# Side-chain recognition between a minibinder and a Varroa protein

The target was coiled-coil-helix-coiled-coil-helix domain-containing protein 7 from Varroa.

Target sequence: MSKSNMRKDQNENNPCLREQEISLKCLEQNGYDKDKCGLQFLNYKRCKVFWTRVIRDRQSRGISPDLPPIEERARAKEEYLNIFGLH

Starting minibinder: SEEDYANETDEQFRARQFEKEGKIFAEQAEKRVAKYKKRKKAEAKAAGELSEEAEAAIEKEAKEIIEAILEKLSDYSKLYFIKNGVIKAN

All structures and binding outcomes described here were predicted by computer, and none was measured.

## Contacts around target Asn43, Arg46 and Lys77

The first design made the change Tyr80Phe in the binder's third helix, where the tyrosine grazed target Arg46. The complex was predicted to be looser than with the parent sequence, meaning the best design so far. The variant could not be placed reliably on the target, so the role of the missing hydroxyl remained unclear.

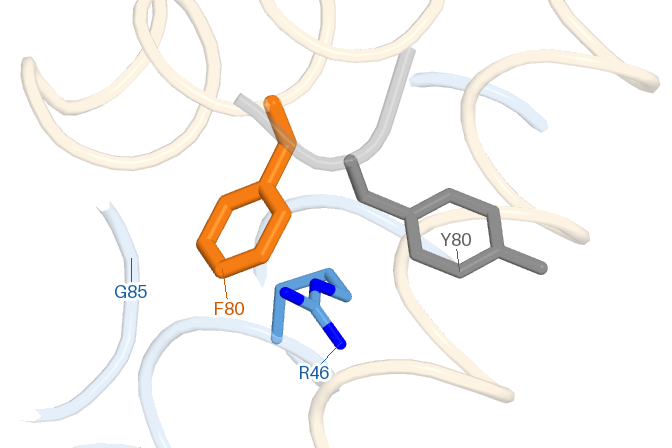
Tyr80Phe, with the old side chain in gray, the new one in orange, and target Arg46 and Gly85 in blue. Dashes in these pictures mark polar contacts in a single prediction; the text goes by what most predictions agree on, which may be fewer bonds.

Phe25Ala removed a first-helix ring that lay against target Leu42 and Asn43. Judged against the parent sequence, the modelled hold was looser. No dependable binding arrangement emerged, perhaps because a methyl group could not cover the same surface.

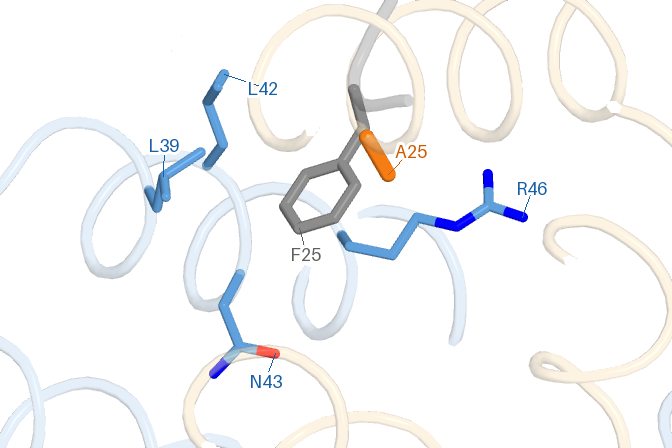
Phe25Ala beside target Leu39, Leu42, Asn43 and Arg46.

Asp75Asn neutralized a binder loop residue that formed a salt bridge with target Lys77. The mutant was expected to bind less avidly than the parent sequence. Its placement was uncertain, but since asparagine nearly matches aspartate in shape, the charge probably mattered.

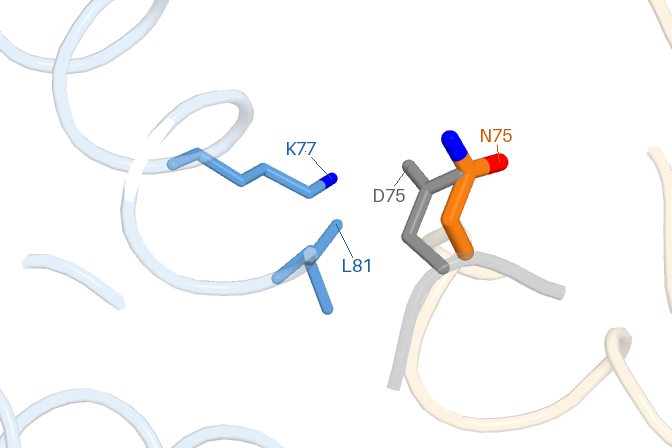
Asp75Asn with target Lys77 and Leu81.

Leu73Arg replaced a second-helix leucine that rested on target Asn43. This variant probably bound worse, according to the prediction. It had no well-defined position, and a long cation may have been unwelcome near target Arg46.

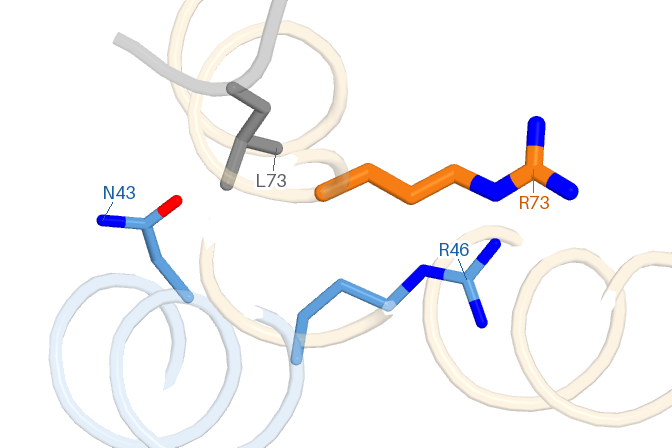
Leu73Arg near target Asn43 and Arg46.

Gly22Ser added a side chain where the binder's first helix brushed target Arg46. The computation gave weaker binding. No trustworthy structure was available to explain it, although glycine may have left room for close approach.

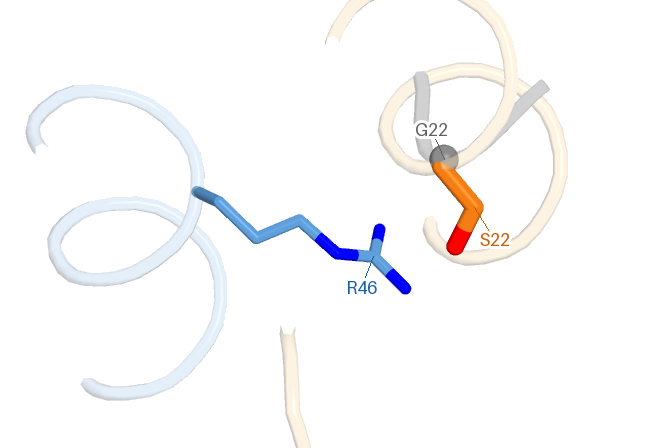
Gly22Ser alongside target Arg46.

Lys72Pro altered a second-helix residue in slight contact with target Ile22. The prediction pointed to a possible loss of affinity, and the starting design remained the parent sequence. The complex was poorly defined. Proline lacks a backbone amide hydrogen and may have distorted the helix end.

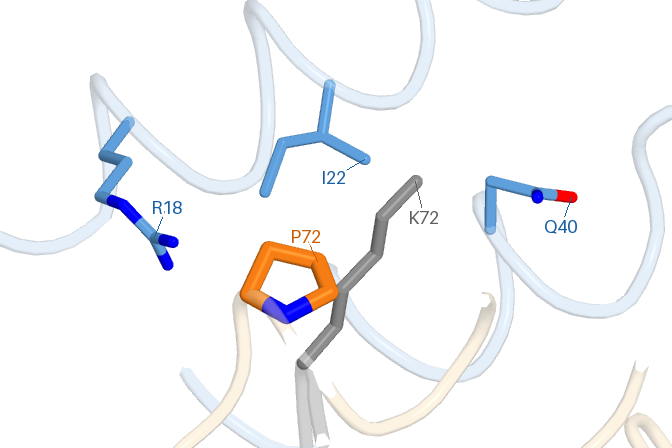
Lys72Pro with target Arg18, Ile22 and Gln40.

## The middle of the first helix

Glu21Asp shortened an acidic binder side chain that only skimmed target Lys45, Arg46 and Val49. The complex was predicted to be far tighter than with the parent sequence, and the change was carried forward. Asp21 formed a salt bridge with target Lys45 and fitted against Leu42 and Arg46, while binder Glu11 gained packing against target Arg53. With the charge unchanged, the benefit probably came from a better-positioned, less flexible carboxylate.

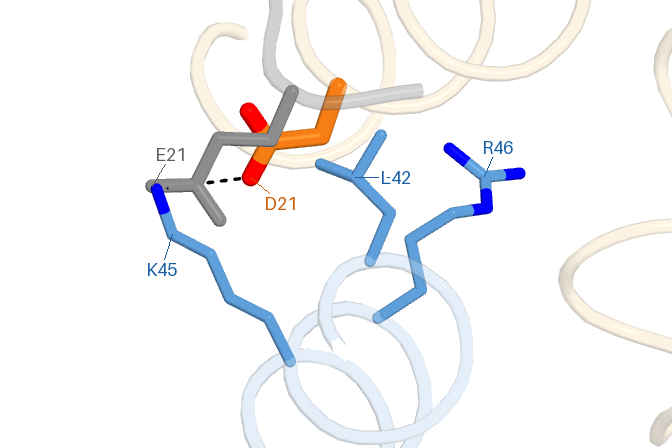
Glu21Asp beside target Leu42, Lys45 and Arg46.

Phe18His changed a binder residue that nestled among target Arg46, Val49, Phe50 and Leu86 and hydrogen-bonded to Arg46 through its backbone. Against the new parent sequence, the computed hold was far looser. Histidine added hydrogen bonds to target Arg53 and the Arg46 backbone but lost Phe50. Elsewhere, binder Arg32 left target Leu39, and binder Ser74 lost its hydrogen bond to target Glu19. The added polar contacts apparently could not replace a nonpolar ring in this largely hydrophobic patch.

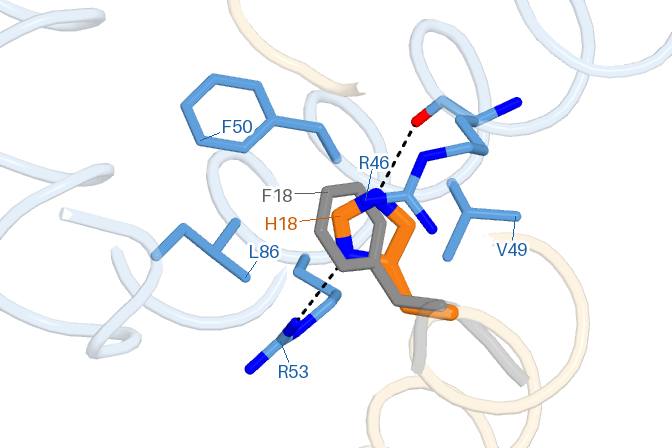
Phe18His among target Arg46, Val49, Phe50, Arg53 and Leu86.

## The loop and its flanking helices

Ser74Asp replaced a binder loop serine that touched and hydrogen-bonded to target Glu19, with a further bond from its backbone to target Asn43. The mutant was expected to bind much as the parent sequence did, and was not kept. Aspartate retained the backbone bond and formed a salt bridge with target Lys77, but stood near the like charge of Glu19. Attraction and repulsion may have cancelled.

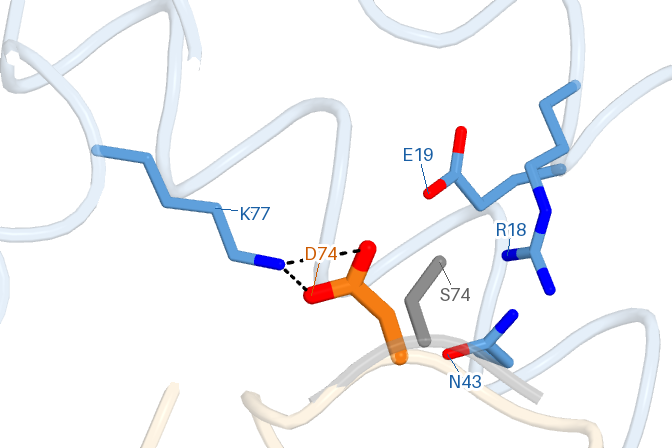
Ser74Asp with target Arg18, Glu19, Asn43 and Lys77.

Leu73Glu put an acid in place of the binder leucine lying against target Asn43. Binding was predicted to be much worse. As with arginine, no reliable arrangement was found, suggesting that this position preferred a nonpolar side chain to a charge of either sign.

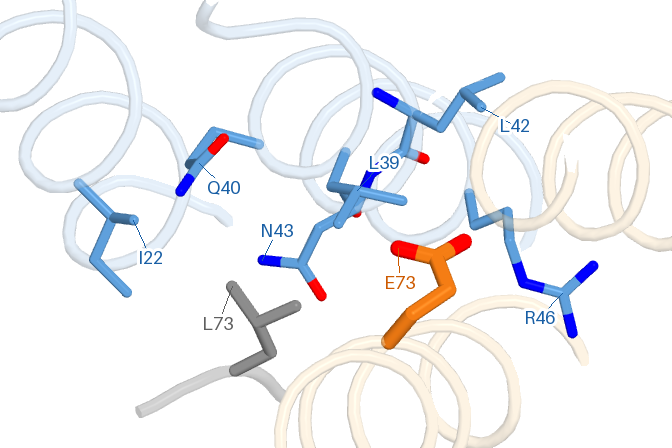
Leu73Glu near target Ile22, Leu39, Gln40 and Asn43.

Leu79Lys changed a third-helix residue that contacted target Leu81 and Leu86. Tighter binding was computed, and the change joined Glu21Asp in the parent sequence. Lysine gave up Leu81 but stayed against Leu86 and hydrogen-bonded to the backbone of target Gly85. Its hydrocarbon stem plausibly did part of leucine's work while its amine reached a new partner. Among other adjustments, binder Phe25 and Tyr76 gained packing against target Asn43 and Arg46, respectively, while binder Asp21 lost packing against target Lys45 but kept the salt bridge.

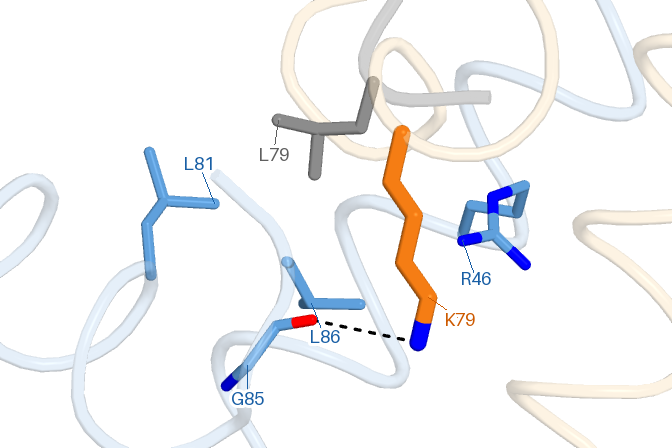
Leu79Lys beside target Arg46, Leu81, Gly85 and Leu86.

## The surfaces around target Leu39 and Leu86

Ile69Leu moved the branch point of a second-helix side chain resting on target Leu39. The prediction flagged a possible large loss of affinity. Leucine still reached Leu39, but the binder shifted, losing the salt bridge from its Glu11 to target Arg53 and the backbone bond from its Phe18 to target Arg46. Isoleucine's shape may have helped seat the whole binder.

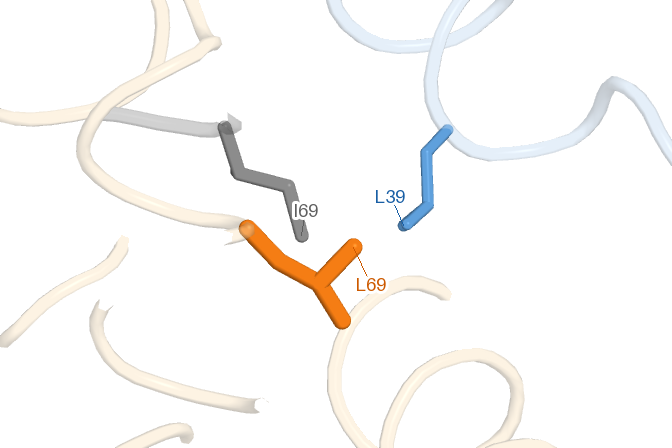
Ile69Leu next to target Leu39.

Phe18Arg introduced a cation where the binder's ring met target Arg46, Val49, Phe50 and Leu86. The modelled complex was far looser than with the parent sequence. Arginine packed only against target Leu86 and His87, lost the backbone bond to Arg46 and approached the positive Arg53. Repulsion and lost nonpolar contact probably outweighed a new salt bridge between binder Asp21 and target Arg46.

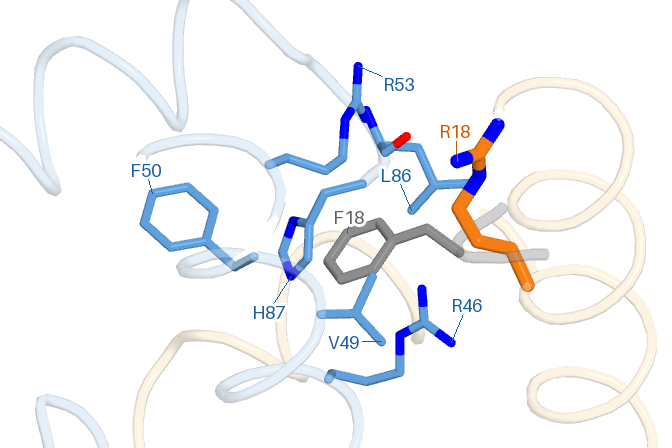
Phe18Arg among target Arg46, Val49, Phe50, Arg53, Leu86 and His87.

Leu73Thr shortened the binder leucine, which by now contacted both Gln40 and Asn43 of the target. Compared with the parent sequence, the predicted hold was looser. Threonine scarcely reached Asn43, and binder Tyr76 lost its hydrogen bond to target Trp51. Taken with the charged replacements, this suggested a need for leucine's reach as well as its nonpolar character.

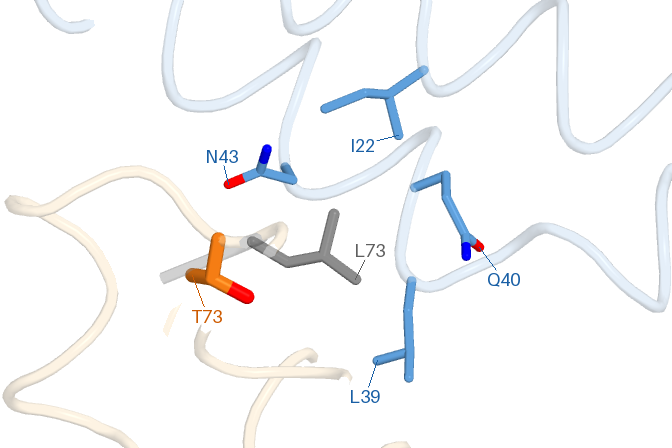
Leu73Thr with target Ile22, Leu39, Gln40 and Asn43.

Arg32Glu reversed the charge of a first-helix residue that leaned on target Leu39. The mutant was expected to bind far less avidly than the parent sequence. Its position could not be established, leaving lost packing or repulsion from target Asp35 as conjectures.

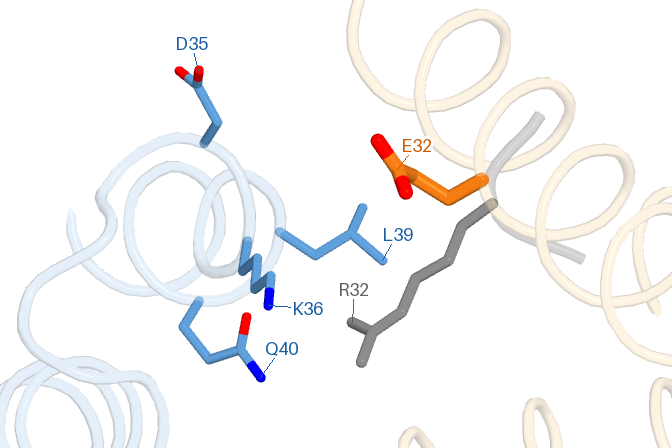
Arg32Glu near target Asp35, Lys36, Leu39 and Gln40.

Lys79Gln replaced the binder lysine that bonded to the backbone of target Gly85 and lay against Leu86. By the prediction, this variant probably bound worse. Glutamine kept the Leu86 contact without the hydrogen bond, and binder Phe25 and Leu73 lost some packing. Since leucine had also lacked that bond, reaching Gly85 seemed the likely source of lysine's advantage.

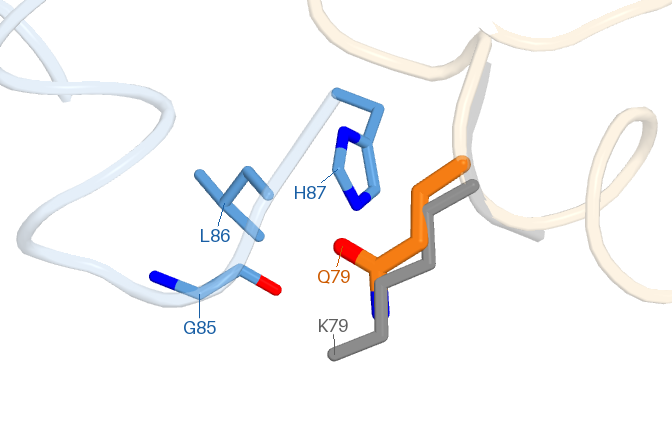
Lys79Gln beside target Gly85, Leu86 and His87.

## Along the face of the first helix

Gln28Phe placed a ring where the binder lightly touched target Gly38, Leu39 and Leu42. Computed binding was far weaker. The ring settled against Leu39, but the binder moved. Despite a new hydrogen bond from its Gln17 to target Lys45, its Glu11 and Phe18 lost their bonds to target Arg53 and Arg46, respectively. The extra bulk may have levered the helix out of place.

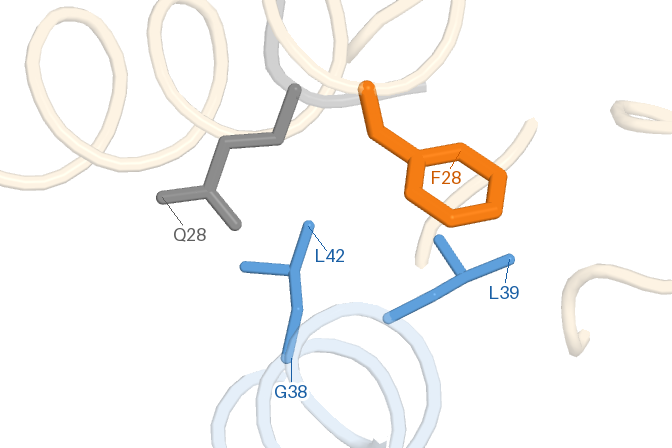
Gln28Phe with target Gly38, Leu39 and Leu42.

Phe18Val substituted a small branched side chain for the binder ring contacting target Arg46, Val49, Phe50 and Leu86. The prediction signalled a possible steep fall in affinity. No convincing complex emerged. Together with histidine and arginine, valine suggested that this site required both size and hydrophobicity.

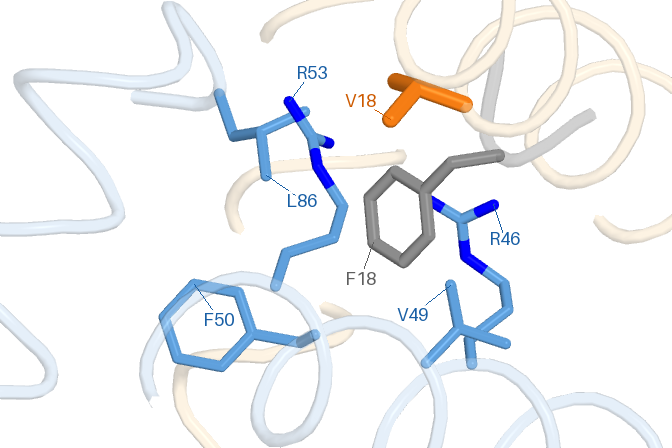
Phe18Val among target Arg46, Val49, Phe50, Arg53 and Leu86.

Ile24Thr made a binder residue resting on target Leu42 smaller and more polar. The complex was predicted to be about as tight as with the parent sequence, and the change was not kept. Threonine still met Leu42, so its similar branching apparently sufficed.

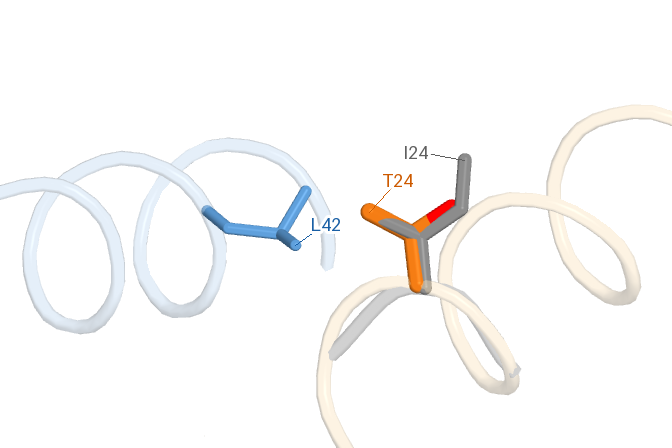
Ile24Thr next to target Leu42.

## The interface as a whole

The best design combined Glu21Asp and Leu79Lys. Its interface was modelled with confidence, and its predicted binding was far better than that of the starting design.

Final sequence: SEEDYANETDEQFRARQFEKDGKIFAEQAEKRVAKYKKRKKAEAKAAGELSEEAEAAIEKEAKEIIEAILEKLSDYSKKYFIKNGVIKAN

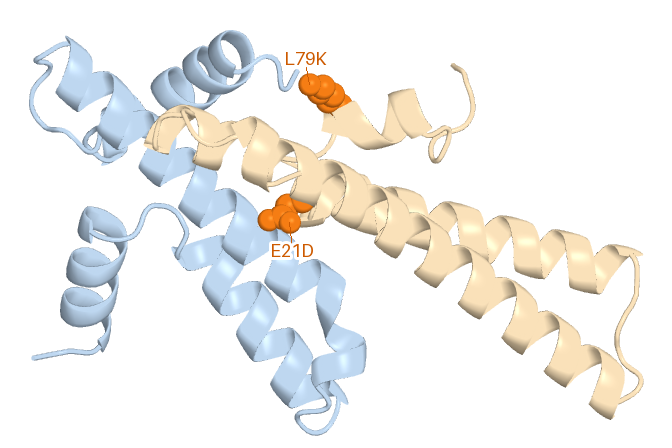
The final complex, with the target in pale blue, the binder in pale orange, and the side chains from Glu21Asp and Leu79Lys as orange spheres.

The predictions favored closely fitted nonpolar side chains on the binder: Phe18 against target Val49, Phe50 and Leu86, Phe25 against target Leu39, Leu42 and Asn43, Ile69 against target Leu39, and Leu73 against target Gln40 and Asn43. Binder Tyr76 lay against target Arg46, Cys47, Phe50 and Lys77 and bonded to Trp51, although it was never varied.

Around these, the predictions favored a short acid at binder position 21 for target Lys45, an acid at position 75 for target Lys77, and lysine at position 79 for the backbone of target Gly85. They also supported keeping binder Gly22, Arg32 and Tyr80, while positions 24 and 74 each tolerated the one replacement tried. The binder changes they disfavored were smaller or more polar residues at the main nonpolar contacts, altered branching at position 69, a ring at position 28, an acid at position 32 and proline at position 72.